Target, the ANTAR domain-containing protein from an Actinomycetota bacterium: MKSTHDDPTLPEDHDEIKREELEALEREVDGLKTALGTRTLIGKAIGLIIEREGVNETEAFEMLKTMSQHTNVRLRDVAARLAQEAQPAGKQEPEAPPP
Parent sequence at the outset, a nanobody: QVQLVESGGGSVQAGGSLRLSCAASGTTNKIFIYGWFRQAPGKEREGVAALEKFGGSTYYADSVKGRFTVSLDNAKNTVYLQMNSLKPEDTALYYCAAGAIFREPNLDLDDYDYWGQGTQVTVSA

Predicted structure:
């Protein structure tokens, strides 16, 4: 909870505080959208690994982490590369969150 | 605890073809690259072909480019070496190898952690 000033605020000061709070919420929403997109990519990569390796979800995630460690590439970026390999050729649609 | 078992070796005349197979078993989810190596009598073991399991990229020794093809059947955990236009110089014991580090395919023996027992290929003039 953000505190306000002890003194009564002028209309301009009140509107500025509301604007700053709106901007903070917008940044939080953008961050959540980014996190959801990352989760979707990781889920697709895990699905590919399960299909190709015949492993369970935990093992697939460990493989993905291992690939990230071996290359010093972020987990999301390794997952994105694998997720592209799962898509049909010639289509580059944005990934949607799973249902 | 990866086991690699080669098969498909044999005798063939120059110009002929053979297909080697390497069946991987055990904890195969630890494998990221496969390699084929060979060793002729009195010579050091040398790299022939390599494949990166997920991206499918390949790398070949200059002496076999255009004649040999490495491929993978993920469903069977089996890597293949199709050898065409064989020459007497290809006579060797052929080894399958697997590496546990995710990286570009290469022919550096030190990058391979698991090895098969080898299968003999003999090419007559």

The site lies mostly on helices of the target, from Arg52 to Glu85, with Val55 in a loop. It mixes greasy side chains (Met63, Met67, Leu82) with acidic ones (Glu53, Glu59, Glu62, Glu85), and His70 and Thr71 lie at one side. The nanobody meets it with all three of its variable loops. In CDR1, Asn29 and Phe32 lie against the target; in CDR2, Lys53 and Phe54 do; in CDR3, Ile101 and Phe102 do. Residues are numbered sequentially along each chain shown. No molecule described here has been made or assayed: structures and binding effects alike are computed. Each round starts from the parent sequence, meaning the best design so far.

## Round 1

N29Y and G56R, made together, are predicted to bind more weakly than the parent sequence, which stays in place. In the parent, the CDR1 residue Asn29 rests against target Val55 and Met63, while Gly56 in CDR2 has no lasting contact. The variant gets no reliable modelled pose, so the contacts don't explain the drop.

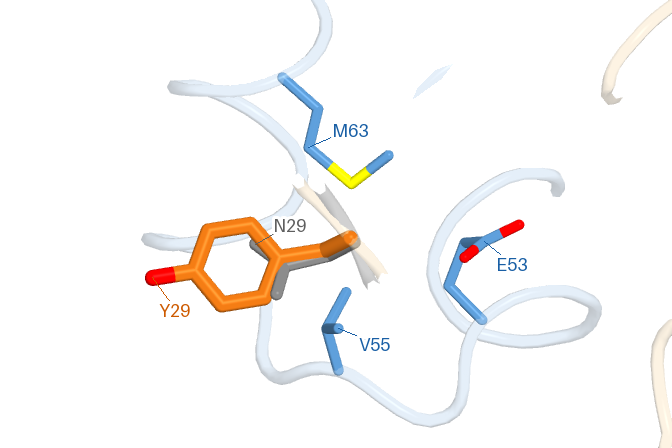
Binder substitution N29Y laid onto the parent pose, with the old side chain gray, the new one orange, and target Glu53, Val55 and Met63 blue. These views use one predicted model apiece and draw its polar contacts as dashes; the text follows the consensus of the predictions, so the two can differ.

## Round 2

N29F with G55A is predicted to be deleterious, and the parent sequence is kept. Asn29 again starts against target Val55 and Met63; Gly55, in CDR2, only grazes target Glu85. No dependable pose is available for the pair. Alanine adds very little at position 55, which may be why nothing is gained there, but the loss itself remains unexplained.

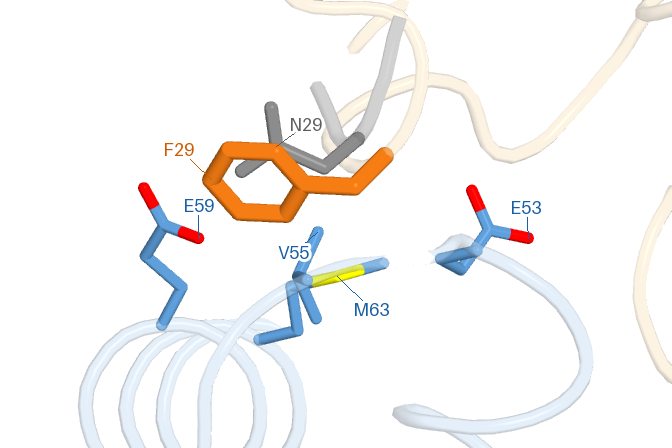
Binder substitution N29F laid onto the parent pose, near target Glu53, Val55, Glu59 and Met63.

## Round 3

For T28S and F102Q together, predicted affinity is lower, and the parent sequence is unchanged. Thr28 in CDR1 makes only a light touch on target Glu53. Phe102 in CDR3 does far more: its ring sits against target Met67, His70 and Thr71, and its backbone hydrogen-bonds to His70. The likely reason is that glutamine, polar and without a ring, is a poor substitute there, although the variant's own contacts can't be read with confidence.

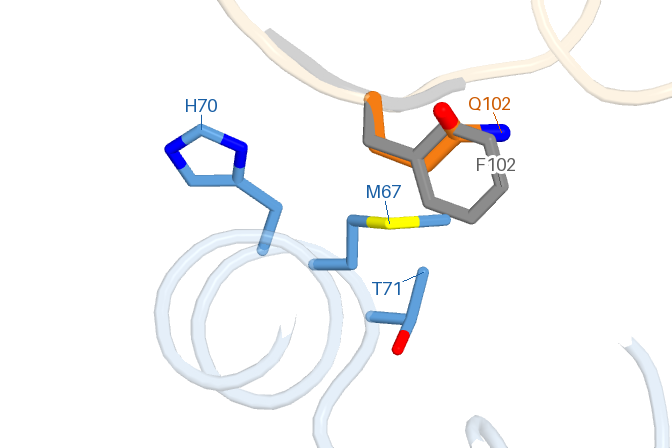
Binder substitution F102Q laid onto the parent pose, near target Met67, His70 and Thr71.

## Round 4

The triple change N29K, F54K and I101N is predicted to bind more weakly; the parent sequence holds. Phe54, in CDR2, covers target Glu53, Met63, Met67 and Leu82 and makes a backbone hydrogen bond to Arg52, while Ile101 in CDR3 lies on His70. Two greasy side chains become polar or charged, which probably costs contact with the methionines and leucine. With no firm pose, the three substitutions can't be separated.

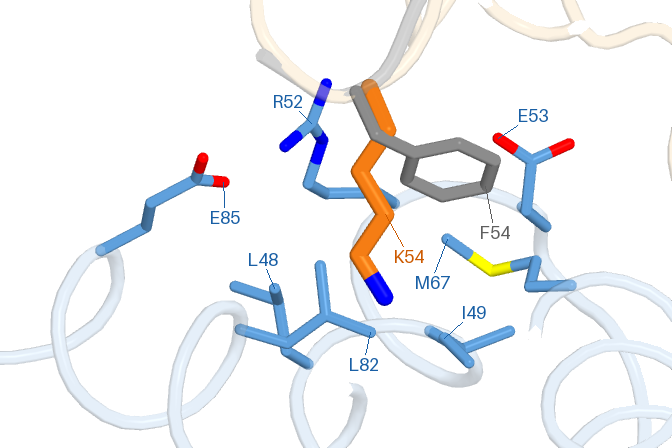
Binder substitution F54K laid onto the parent pose, near target Leu48, Ile49, Arg52, Glu53, Met67, Leu82 and Glu85.

## Round 5

G55A combined with F102I is predicted to be deleterious, so the parent sequence carries on. Gly55 has little to lose beyond its faint touch on target Glu85. Phe102 has its packing on Met67, His70 and Thr71. Isoleucine is still greasy but has no aromatic ring, and that may be what is missed; the pose is too uncertain to confirm it.

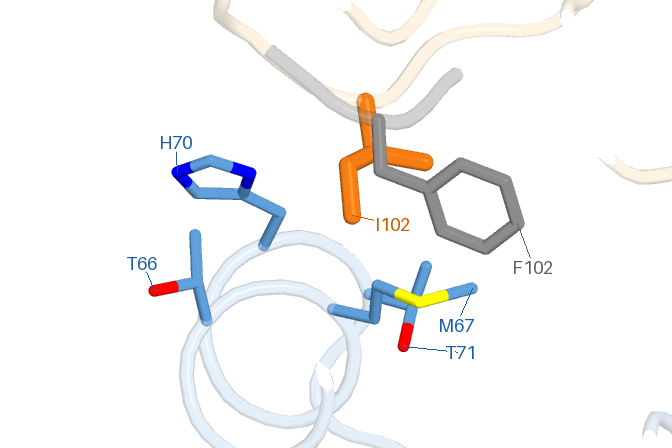
Binder substitution F102I laid onto the parent pose, near target Thr66, Met67, His70 and Thr71.

## Round 6

F32Y, F54M and F102L, introduced at once, give lower predicted affinity, and the parent sequence remains. These three phenylalanines span the site: Phe32 on target Thr66 and Met67, Phe54 on Glu53, Met63, Met67 and Leu82, and Phe102 on Met67, His70 and Thr71. The replacements are mostly greasy too, so greasiness alone may not be enough. No confident model shows which one matters most.

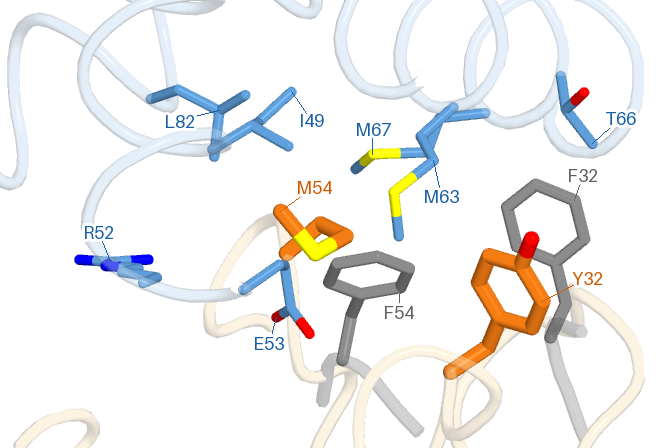
Binder substitutions F54M and F32Y, near target Ile49, Arg52, Glu53, Met63, Thr66, Met67 and Leu82.

## Round 7

The pair F32G and F102V is predicted to bind more weakly than the parent sequence, which is retained. Phe32 loses its whole side chain, and with it the means to cover target Thr66 and Met67; Phe102 shrinks to valine beside Met67, His70 and Thr71. Lost bulk is the probable cause, though the variant's placement is unreliable and the two effects are merged.

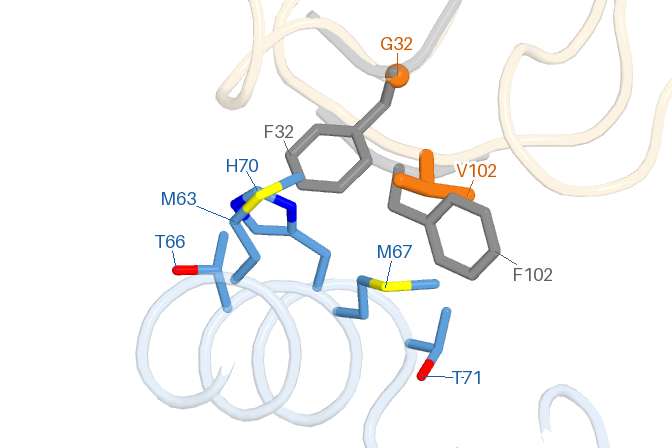
Binder substitutions F102V and F32G laid onto the parent pose, near target Met63, Thr66, Met67, His70 and Thr71.

## Round 8

T28S, I101L and F102D together are predicted to be deleterious, leaving the parent sequence as it was. Thr28 barely meets target Glu53, Ile101 rests on His70, and Phe102 contacts Met67, His70 and Thr71. Aspartate at 102 puts a charge where a ring met a methionine, a plausible source of the loss. The model offers no settled pose to test that.

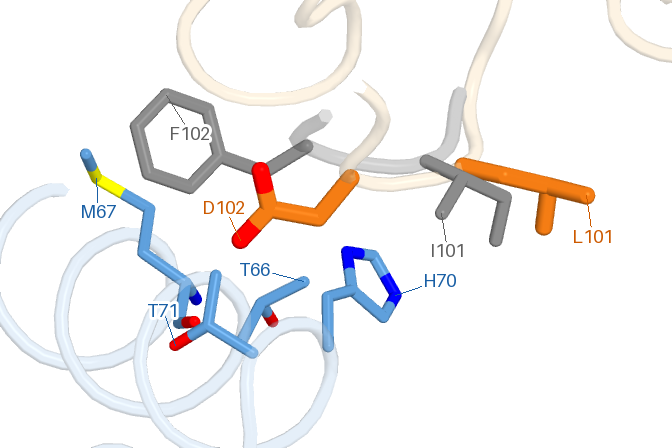
Binder substitutions F102D and I101L laid onto the parent pose, near target Thr66, Met67, His70 and Thr71.

## Round 9

F54I and G55Y, side by side in CDR2, are predicted to bind more tightly, and this variant becomes the parent sequence. Ile54 keeps the backbone hydrogen bond to target Arg52 and the packing on Met67 and Leu82, but gives up Glu53 and Met63. Tyr55, where glycine only grazed Glu85, now lies against Met67, Arg81, Leu82 and Glu85, and its side chain hydrogen-bonds to the backbone of Val78. The binder shifts slightly in the model: Lys53 gains packing on Glu53, while Asn29 loses its packing on Met63. The large new ring at 55 probably drives the gain, though the pair was not split.

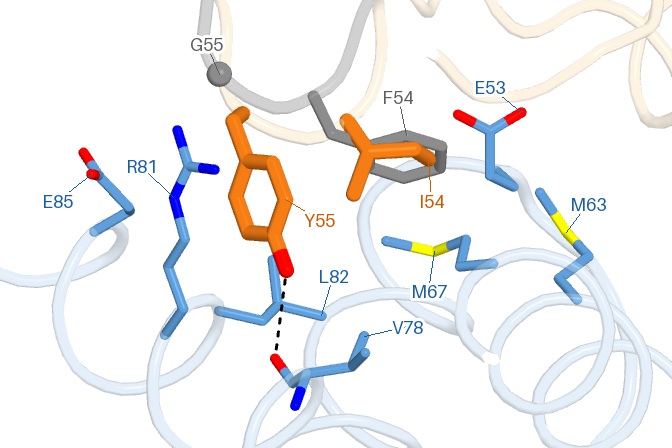
Binder substitutions F54I and G55Y, near target Glu53, Met63, Met67, Val78, Arg81, Leu82 and Glu85.

## Round 10

Y55D with F102D is predicted to bind far more weakly, and the parent sequence stays. Both positions hold rings with broad contact: Tyr55 on target Met67, Arg81, Leu82 and Glu85, Phe102 on Met67, His70 and Thr71. Two small, charged side chains likely can't cover those surfaces. No trustworthy pose exists for the variant.

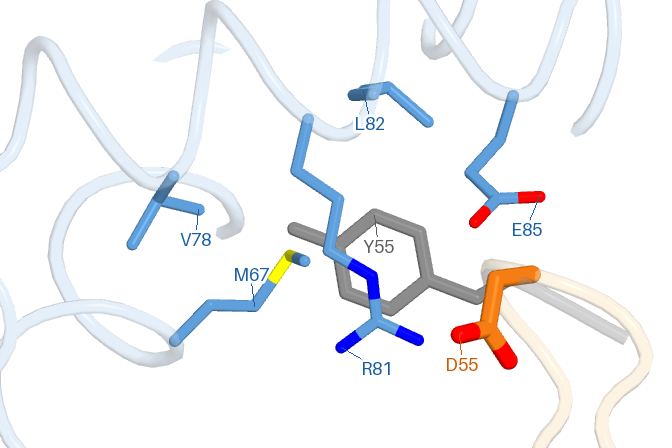
Binder substitution Y55D laid onto the parent pose, near target Met67, Val78, Arg81, Leu82 and Glu85.

## Round 11

N29S and F102Y in combination have lower predicted affinity, so the parent sequence is kept. Here the model does give contacts. Tyr102 reproduces those of Phe102, namely packing on target Met67, His70 and Thr71 and the backbone hydrogen bond to His70. Ser29 touches only Met63, and lightly, where Asn29 also brushed Glu53 and Val55. The smaller serine may account for part of the loss; nothing in the contacts at 102 does.

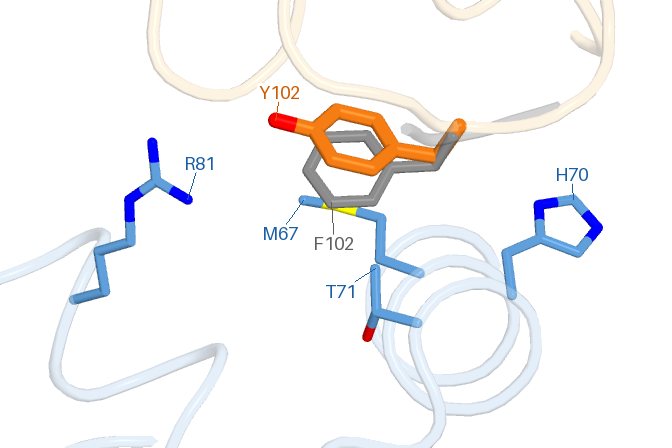
Binder substitution F102Y, near target Met67, His70, Thr71 and Arg81.

## Round 12

F32L plus A100D is predicted to be strongly deleterious, and the parent sequence stands. Phe32 now packs on target Met63, Thr66 and Met67, whereas Ala100 in CDR3 just touches His70. Leucine is greasy but ringless, which may leave the methionines less well covered. What aspartate contributes is unknown, as the pose is not dependable.

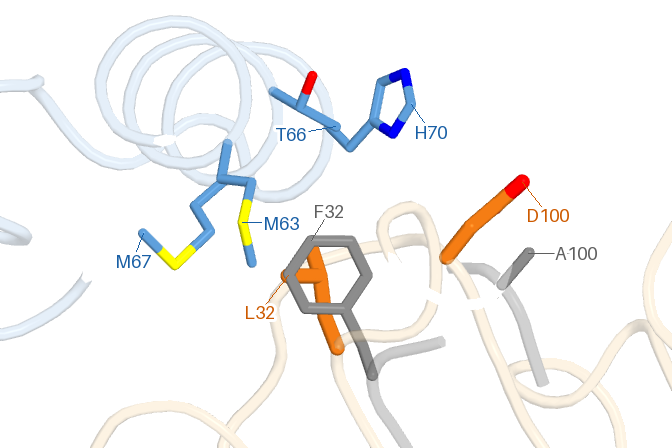
Binder substitutions F32L and A100D, near target Met63, Thr66, Met67 and His70.

## Round 13

F32Y, Y55M and F102K, one in each loop, are together predicted to bind far more weakly; the parent sequence is untouched. All three replace a ring in contact with the target: Phe32 on Met63, Thr66 and Met67, Tyr55 on the Arg81 to Glu85 stretch, and Phe102 on Met67, His70 and Thr71. Two of the rings vanish, a likely cost, but the model can't place the variant firmly or apportion the damage.

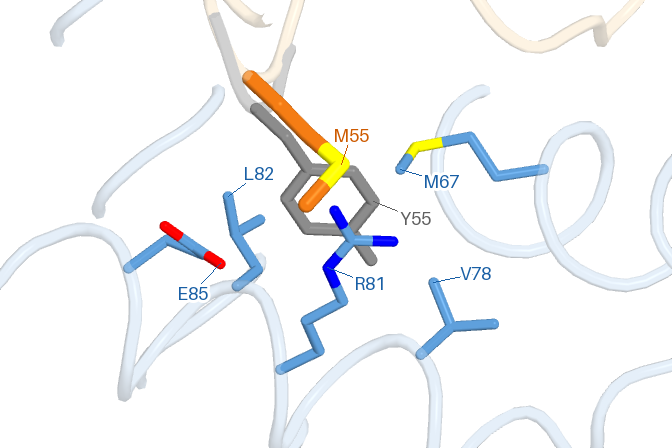
Binder substitution Y55M laid onto the parent pose, near target Met67, Val78, Arg81, Leu82 and Glu85.

## Round 14

With I54Y and Y55L, predicted affinity is much lower, and the parent sequence persists. Ile54 packs on target Met67 and Leu82; Tyr55 covers Met67, Arg81, Leu82 and Glu85 and bonds to the backbone of Val78. Leucine has no polar group with which to make that hydrogen bond, a probable part of the loss. A ring at 54 doesn't rescue the pair, and its pose is unclear.

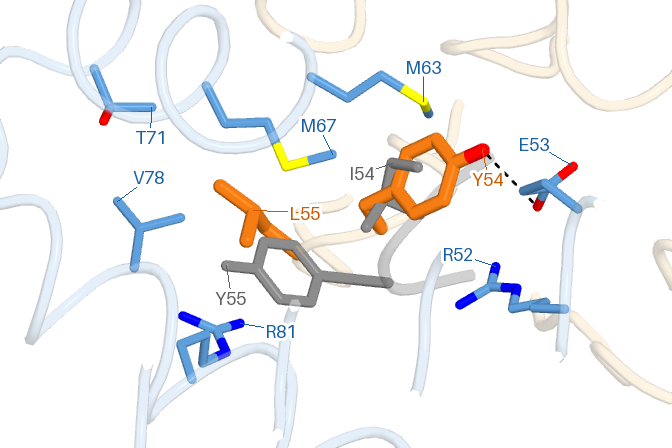
Binder substitutions I54Y and Y55L, near target Arg52, Glu53, Met63, Met67, Thr71, Val78 and Arg81.

## Round 15

K53R and A100K are predicted to be beneficial together, and the variant is carried forward as the parent sequence. Arg53 preserves the salt bridge to target Glu53 and adds a backbone hydrogen bond to Arg52. Lys100, like alanine before it, only skims His70. The pose moves again, and Ile54 loses its packing on Leu82. Keeping a positive charge opposite Glu53 fits the result, but the share due to each substitution is unknown.

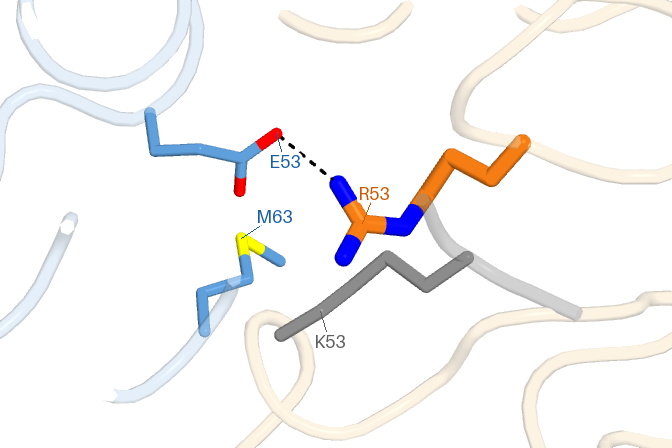
Binder substitution K53R, near target Glu53 and Met63.

## Round 16

N29Y, G56R and L107I are predicted to bind more tightly as a set, and they enter the parent sequence. Tyr29 packs on target Glu59 and Met63, where asparagine made only light contact with Glu53 and Met63. Arg56 lightly touches Glu53, and position 107 in CDR3 has no steady contact before or after. As the pose shifts, Arg53 gains Met63, Ile54 gains Glu53 but loses its backbone bond to Arg52, and framework Asn74 hydrogen-bonds to Glu53. The larger Tyr29 plausibly helps. N29Y and G56R were predicted to be harmful in the original background, and the contacts don't settle whether the altered CDR2, Lys100 or L107I makes the difference.

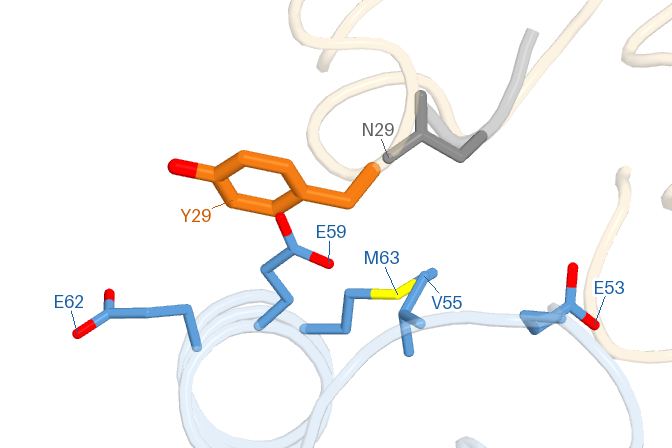
Binder substitution N29Y, near target Glu53, Val55, Glu59, Glu62 and Met63.

## Round 17

F32Y and R53Y are jointly predicted to bind far more weakly, and the parent sequence is not replaced. Phe32 packs on target Met63, Thr66 and Met67; Arg53 packs on Glu53 and Met63 and holds the salt bridge to Glu53. Tyrosine carries no positive charge to keep that bridge, a likely reason for much of the drop. No reliable pose is available to weigh it against F32Y.

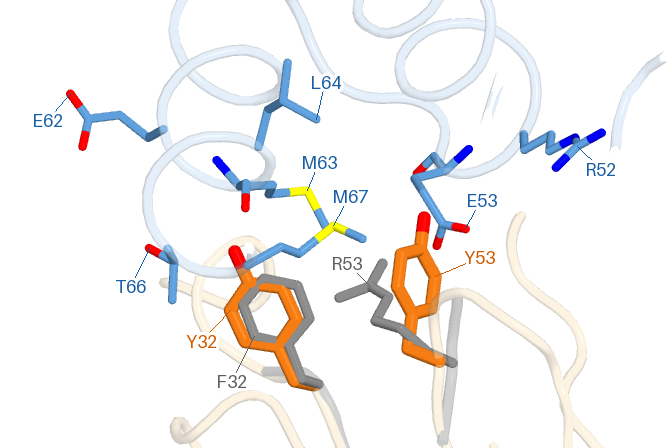
Binder substitutions F32Y and R53Y laid onto the parent pose, near target Arg52, Glu53, Glu62, Met63, Leu64, Thr66 and Met67.

## The resulting design

The best design is the one from Round 16, predicted to bind far more tightly than the starting nanobody, with moderate confidence in its modelled interface: QVQLVESGGGSVQAGGSLRLSCAASGTTYKIFIYGWFRQAPGKEREGVAALERIYRSTYYADSVKGRFTVSLDNAKNTVYLQMNSLKPEDTALYYCAAGKIFREPNIDLDDYDYWGQGTQVTVSA

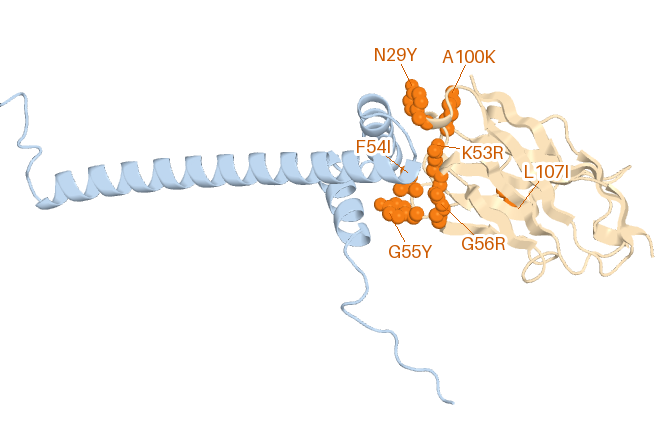
The whole complex, with the target pale blue, the binder pale orange, and the side chains that differ from the start shown as orange spheres.

## What this target wants from a binder

The predictions favor aromatic side chains at both ends of the site. Phe102, against target Met67, His70 and Thr71, is the residue to leave alone: every replacement tried was in a weaker variant, even tyrosine, which kept its contacts. Phe32, over Met63, Thr66 and Met67, shows the same pattern with tyrosine, leucine and glycine. These changes always came with others, so the individual costs are uncertain.

In CDR2, position 55 favors tyrosine, which reaches Arg81, Leu82 and Glu85; alanine, aspartate, methionine and leucine all appeared in weaker variants. Position 54 suits isoleucine beside Tyr55, while lysine, methionine and tyrosine fared poorly in their combinations. Position 53 calls for a positive charge facing Glu53, with arginine the favored choice.

Position 29 depends on context: tyrosine accompanied a loss in the original background and a gain in the later one, while phenylalanine, lysine and serine came only with losses. Ile101, on His70, is best kept, since asparagine and leucine both appeared in weaker sets. Aspartate is best avoided at 55, 100 and 102, as each variant containing it was predicted to be worse.